Scientist: A valine on a helix of the arsenate reductase ArsC from Pseudomonadota has binder side chains gathered around it, with charged loops nearby. ArsC is our target, and the binder is a 90-residue minibinder.

The target sequence is MKNILFLCTGNSARSIMAEGYMNHAGRGRWRAWSAGSTPTGKVNPFAIETLVVHGIEPPEDARSKTWDEFAAPDAPVMNAVVTVCDNAASEVCPIWPTRDGEVLKKLHWSFPDPAAATGSNEEIRAAFAAVFDDIRTQIDAYLKQS

The starting binder is PPDVERRMEDVRRELARLLAAGRNSGLSKRRRLRILRKGGREFFRFFAETQREIEASSDPARRAAQRDYQKLLTSSIVKVKALVIEVLNQ

The two are predicted to dock like this:
Amino acid sequence: MKNILFLCTGNSARSIMAEGYMNHAGRGRWRAWSAGSTPTGKVNPFAIETLVVHGIEPPEDARSKTWDEFAAPDAPVMNAVVTVCDNAASEVCPIWPTRDGEVLKKLHWSFPDPAAATGSNEEIRAAFAAVFDDIRTQIDAYLKQS
Amino acid sequence: PPDVERRMEDVRRELARLLAAGRNSGLSKRRRLRILRKGGREFFRFFAETQREIEASSDPARRAAQRDYQKLLTSSIVKVKALVIEVLNQ
């Protein structure tokens, strides 16, 4: 069982959907969490809706949370840390806990911000569905190589 | 179909109960979270079960009603999760 952490600045949409999908598609191989550098404190309801309508159980602890929780000495040790937005990739991140003899893999997978979508609920859902499909495609590719 | 309509009314009633319990200041934070999380898991289980029934069915009218039920379950899950987050932030 390997651990993966998805990061975005707000931890309200992209990183939540990535966490949910990885827990689903990587079941038995990966456990996923998410966090943010400047968490909003809220999870976008369209992120939760998008997971459910794709048959994915939303994370039990789907909350907007600071990445400092995952830098603590008692935090789960990550095998991979993935930034999913450009803002988080450019920020100075904490030193993540490591295990002797294990390499922490740092990755960046840029996705558009679906929370920037405006218009009707249907237009917003379409934006979330499109970004979710990009996240799914990237995670599926990652799971095939690992 | 009367059975699907009954399921939808049951979900509306259960959602109201869950939201009231989650807002009940007479219950501990830990108990409110437990009730809400269990309710959300059950709504998702109903969604997944209904998806399997839709995939097994050839009746277009029943499938349409079952998809309306899934829409209600989805919106209910979103509302439960929003309240879980509010309680966690208290």

How do they meet?

Colleague: Every structure and binding effect here is computed, with nothing measured. That valine is target V52, touched by binder F47 on helix 2 and T74 and I77 on helix 3. Binder F44 lies against target G55, I56 and E57, while binder R37, R41 and K81 reach target E60. Each round compares one mutation with the parent, meaning the best design so far.

Scientist: How does F47->K compare with the parent?

Colleague: It probably matches it, so the parent stays. Phenylalanine rests against target V52 and V53. Lysine gives up V53 but still touches V52 and hydrogen-bonds to its backbone, which may compensate. Binder T74 also loses contact with target E49.

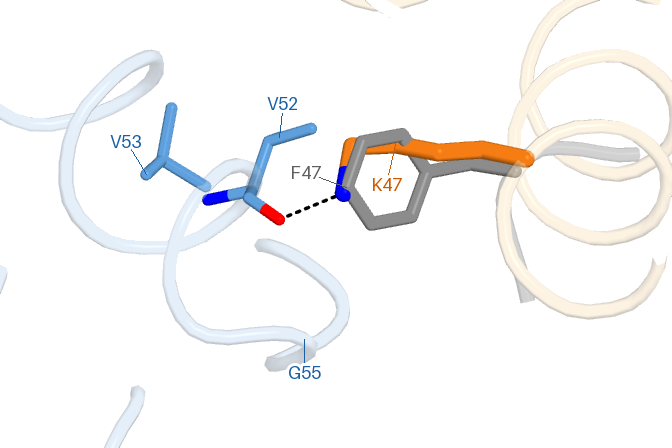
F47->K near target V52, V53 and G55, with the old side chain gray, the new one orange and target residues blue. Here and below, any dashes link polar atoms that lie close in one sampled model; the discussion ignores those that don't recur across predictions.

Scientist: Would V84->K, on helix 3, make binding worse or better?

Colleague: Far better, by prediction, and it becomes the parent. Valine has no lasting contact with the target, whereas lysine forms a salt bridge with target E60 and a hydrogen bond to its backbone. The longer side chain apparently spans a gap that valine cannot.

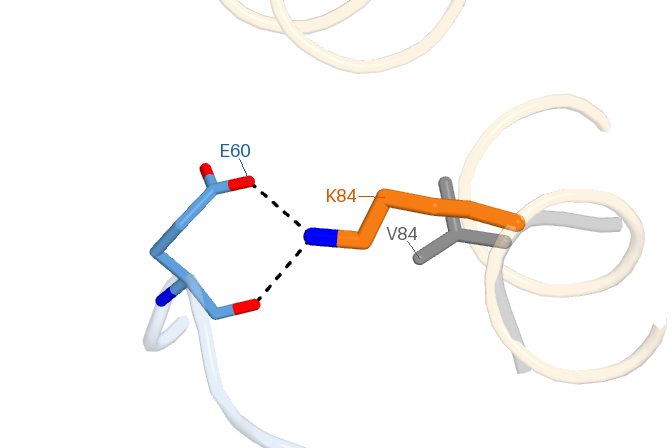
V84->K beside target E60.

Scientist: How does F47->L change affinity?

Colleague: It is predicted to lower it sharply, so F47 stays. The ring covers target V52 and V53, but with leucine the binder cannot be placed reliably. Since lysine is tolerated here, hydrophobicity alone seems not to be the requirement.

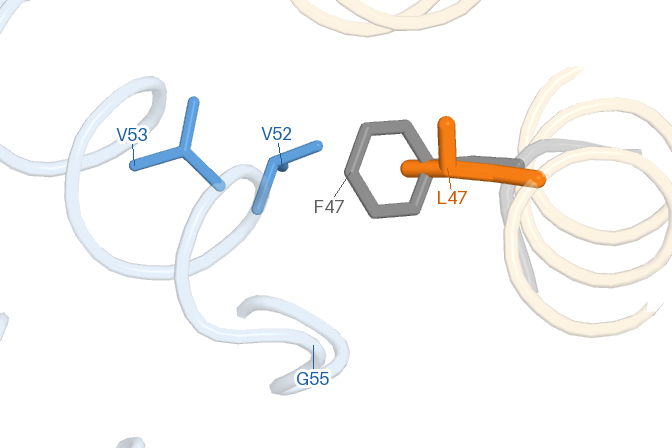
F47->L with target V52, V53 and G55.

Scientist: Evaluate D10->F, on helix 1, against the parent.

Colleague: It probably performs about the same and is not kept. Neither residue makes steady contact with the target, which may be why trading a charge for an aromatic ring matters so little.

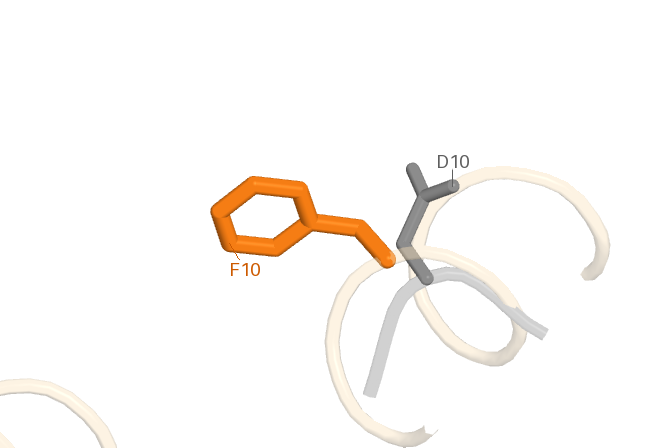
D10->F, with no target residue close enough to draw.

Scientist: Hypothetically, does K84->Y help or hurt binding?

Colleague: It is expected to hurt, and lysine stays. Tyrosine only grazes target E60, losing both the salt bridge and the backbone hydrogen bond. A rigid, neutral ring seems a poor substitute for a flexible chain tipped with a charged donor.

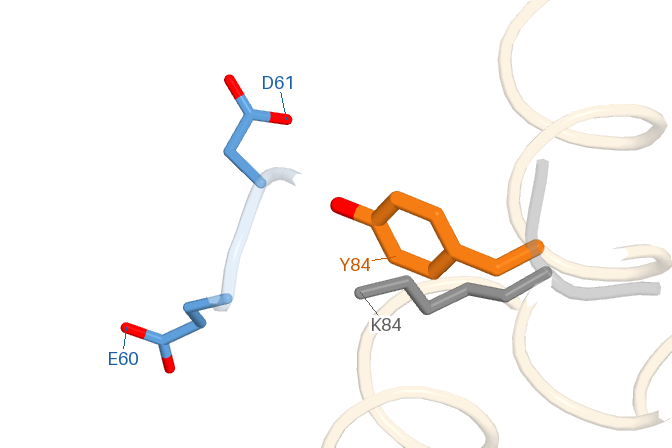
K84->Y near target E60 and D61.

Scientist: What does T74->Y do to affinity?

Colleague: It probably lowers it greatly, so the parent stands. Threonine sits against E49 and V52 on the target helix, and the tyrosine variant has no dependable bound arrangement. The ring may be too bulky for that space, though there are no contacts to confirm it.

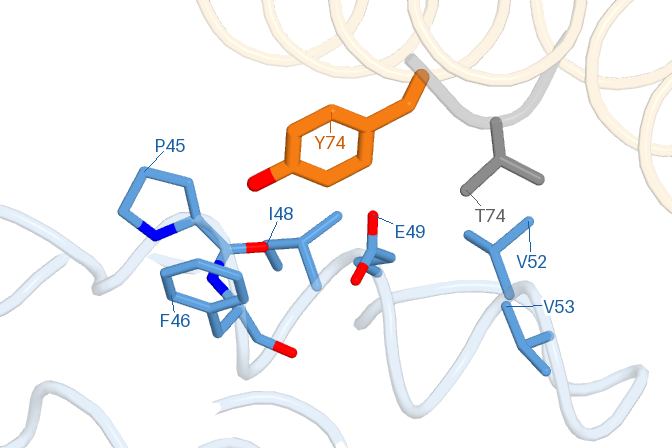
T74->Y among target P45, F46, I48, E49, V52 and V53.

Scientist: How does K84->R measure up?

Colleague: It likely equals the parent, which keeps lysine. Arginine retains the hydrogen bond to the target E60 backbone without the salt bridge, and binder R41 gains a salt bridge to target E57. Reaching that backbone with a long donor may be what counts at position 84.

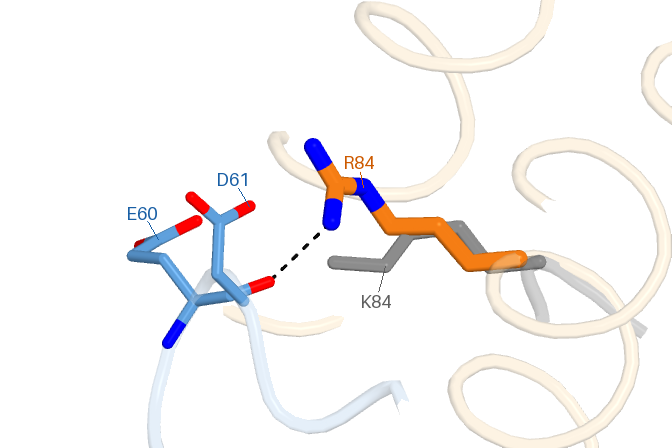
K84->R near target E60 and D61.

Scientist: Would the binder do worse or better with F47->Q?

Colleague: Much worse, in the prediction, so it is dropped. Glutamine loses target V53 and hardly reaches V52. Binder F44 and T74 also lose their respective contacts with target V52 and E49, although binder I85 picks up target A62. A polar amide seems ill suited to covering the valines.

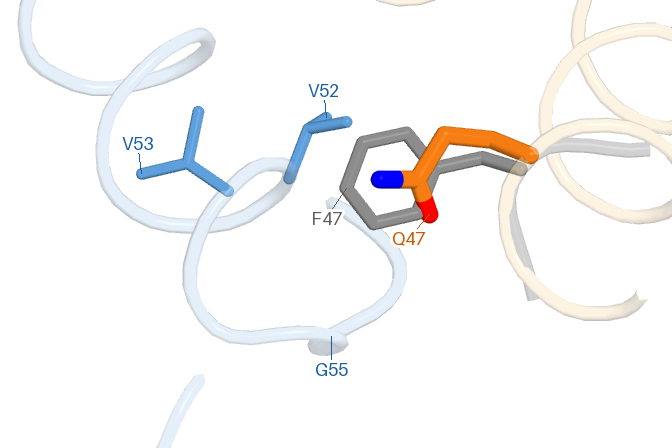
F47->Q with target V52, V53 and G55.

Scientist: How does affinity respond to K84->N?

Colleague: It probably falls steeply, and K84 remains. Asparagine, presumably too short, has no hold on target E60, and the binder shifts. Binder R37 leaves E60 too, and binder F47 and I77 leave target V52. New contacts from binder Q51, R67 and Q70 to target V52, E122 and V53 apparently do not make up the loss.

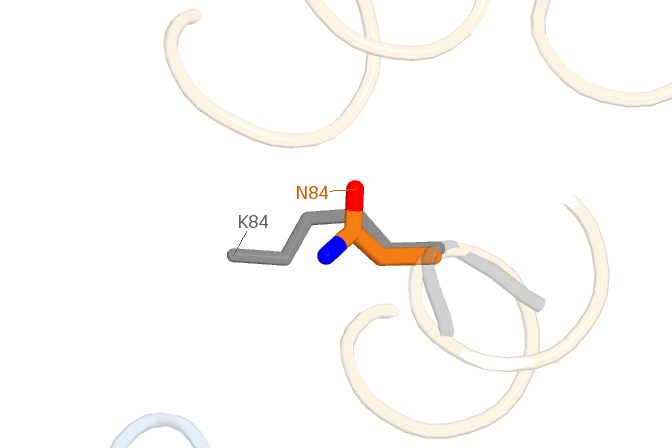
K84->N, with the old binder laid onto the new pose and no target residue close enough to draw.

Scientist: Weigh K81->Y, on helix 3, against the parent.

Colleague: It probably outperforms it, and is carried forward. In the parent, lysine touches target P58 and hydrogen-bonds to the P59 backbone. Tyrosine lies against target I48, P58 and E60 and bonds to the P58 backbone instead. A less polar side chain plausibly suits the isoleucine and proline. Binder R37 gains a salt bridge to target D61, which binder L88 now touches too, while binder K84 loses its salt bridge to E60.

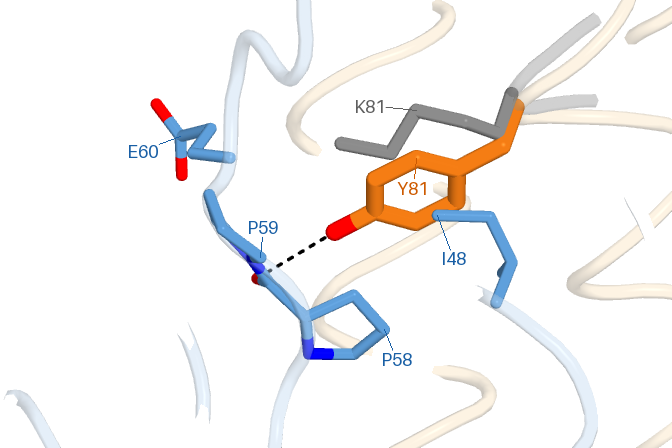
K81->Y among target I48, P58, P59 and E60.

Scientist: Would A16->Q, on helix 1, weaken or strengthen binding?

Colleague: Neither, as modelled, so the parent is unchanged. Alanine has no stable contact with the target, and the longer glutamine finds none either.

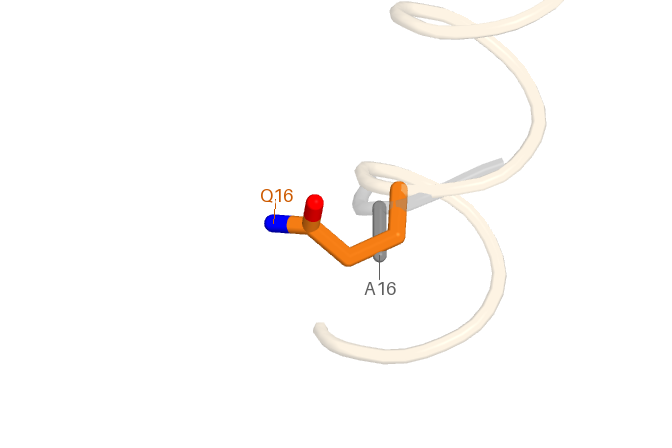
A16->Q, with no target residue near enough to show.

Scientist: How does I85->E, on helix 3, change affinity?

Colleague: It probably raises it, giving a new parent. Isoleucine touches only target V43. Glutamate lies against target K42, V43 and R63 and hydrogen-bonds to the backbones of V43 and S64. A carboxylate can accept bonds from backbone amides, and the basic neighbours may favor its charge, though no salt bridge appears. Binder N89 trades its bond to the target G41 backbone for contact with R63.

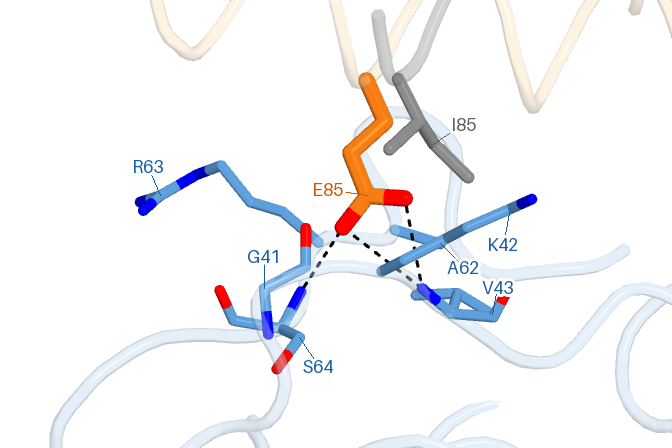
I85->E among target K42, V43, R63 and S64.

Scientist: How does F44->D, on helix 2, fare against that parent?

Colleague: It probably falls far short and is set aside. Phenylalanine spans target V52, G55, I56 and E57, and with aspartate no trustworthy placement emerges. Losing the broad ring and bringing a negative charge near E57 could both contribute.

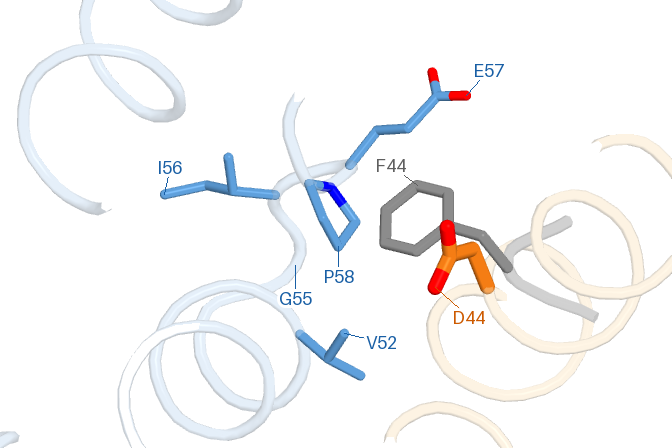
F44->D with target V52, G55, I56, E57 and P58.

Scientist: Is binding better or worse with T74->L?

Colleague: It is predicted to be neither, so threonine stays. Leucine keeps target E49 and V52 and adds V53, but binder V78 loses target I48 and E49. The gain and loss may cancel. This position seems to have room for leucine, though not for tyrosine.

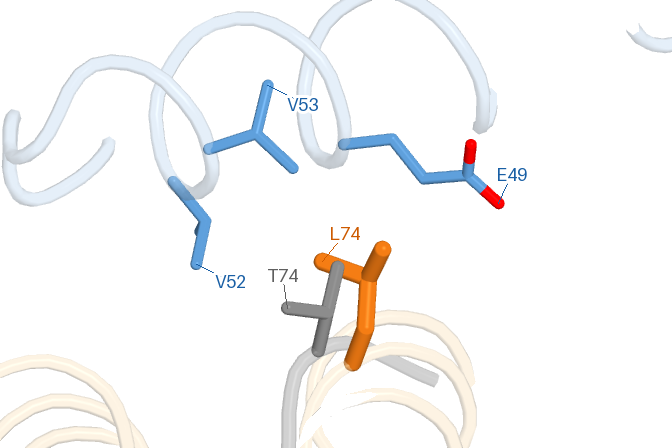
T74->L beside target E49, V52 and V53.

Scientist: What happens to affinity with Y81->L?

Colleague: It probably stays about level, and the parent keeps tyrosine. Leucine holds on to target I48 and P58 but gives up E60, A62 and the backbone hydrogen bond, while binder K84 gains a salt bridge to target D61. Nonpolar contact with I48 and P58 may be the main job here, though the new bridge could mask a loss.

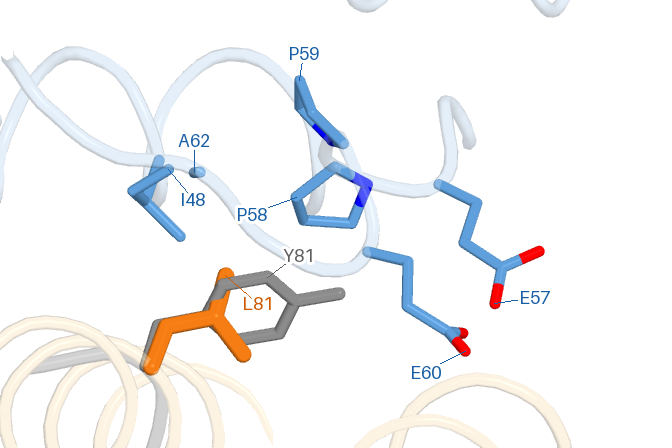
Y81->L among target I48, P58, E60 and A62.

Scientist: Assess E85->R relative to the parent.

Colleague: It likely underperforms by a wide margin, so glutamate stays. Arginine touches target G41 and K42 and bonds to the G41 backbone, but the bonds to V43 and S64 are gone. Binder L88 and N89 lose target R63, and binder V78 loses target I48. Arginine cannot replace glutamate as an acceptor, and its charge may be unwelcome near K42 and R63.

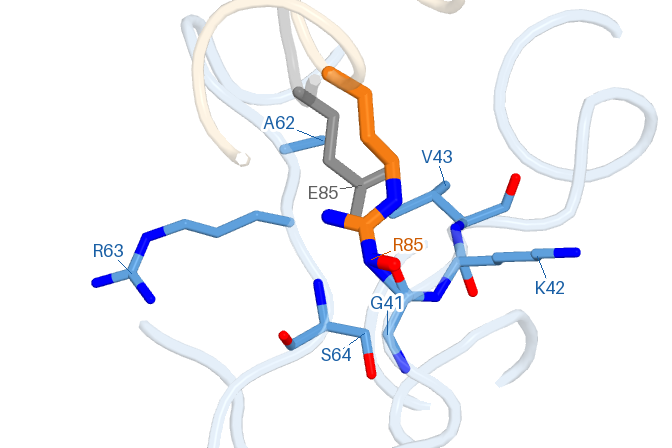
E85->R among target G41, K42, V43, R63 and S64.

Scientist: Would F47->M make binding worse or better?

Colleague: Neither, by computation, and F47 is retained. Methionine touches target V52 but not V53, and binder F44 slips off V52. Perhaps the long, unbranched chains of methionine and lysine can stand in for the ring, where branched leucine and the amide of glutamine cannot. The contacts do not fully explain that split.

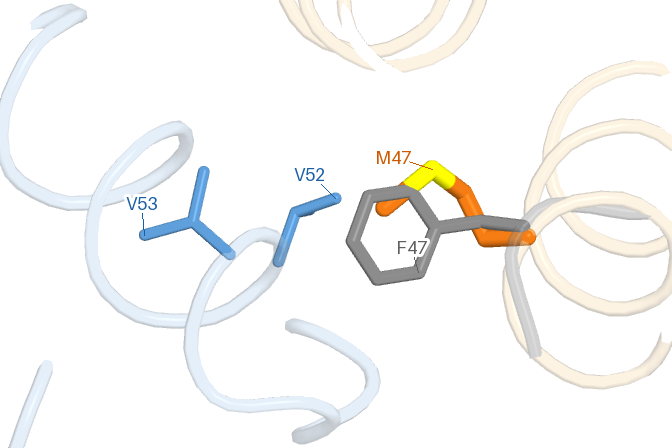
F47->M beside target V52 and V53.

Scientist: How does N89->T, at the end of helix 3, affect affinity?

Colleague: It probably leaves it unchanged, and the parent stands. Asparagine rests against target R63, while threonine makes no lasting contact, suggesting that this edge of the interface contributes little.

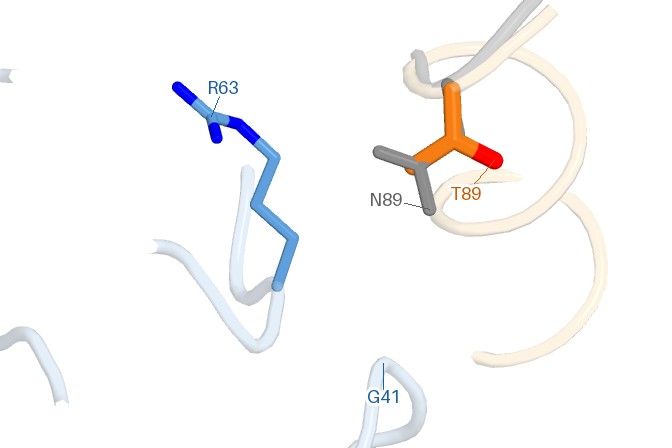
N89->T near target G41 and R63.

Scientist: Which design is best overall?

Colleague: The one carrying V84->K, K81->Y and I85->E, all on helix 3. It is predicted to bind far better than the start, and its interface is modelled with confidence.

Its sequence is PPDVERRMEDVRRELARLLAAGRNSGLSKRRRLRILRKGGREFFRFFAETQREIEASSDPARRAAQRDYQKLLTSSIVKVYALKEEVLNQ

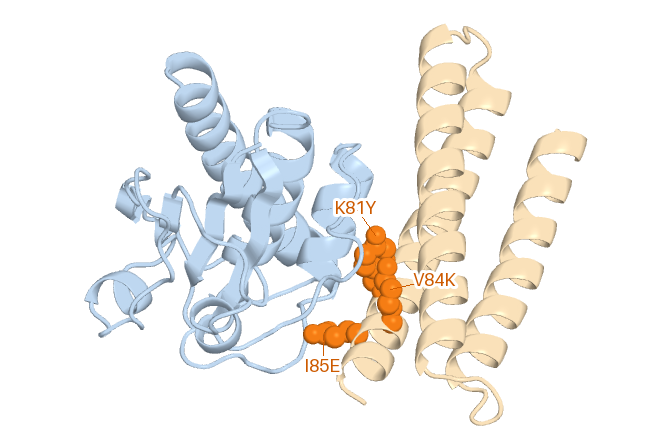
The whole final complex, with the target pale blue, the binder pale orange and the side chains that differ from the start as orange spheres.

Scientist: So what does this target want from a binder?

Colleague: The predictions favor nonpolar cover around target I48, V52, V53 and P58, together with hydrogen bonds to the loop backbones. On the binder, that means phenylalanine at 44, phenylalanine at 47 with methionine or lysine tolerated, threonine or leucine at 74, and tyrosine or leucine at 81. Binder I77 and V78 complete that surface, and R37 and R41 pair with target D61 and E60, though no round varies them.

For the loops, they favor a long, positive donor at 84, lysine or arginine, to reach the target E60 backbone, and glutamate at 85 for the backbones of target V43 and S64. They disfavor aspartate at 44, leucine or glutamine at 47, tyrosine at 74, asparagine or tyrosine at 84, and arginine at 85. The mutations at 10, 16 and 89 make little predicted difference.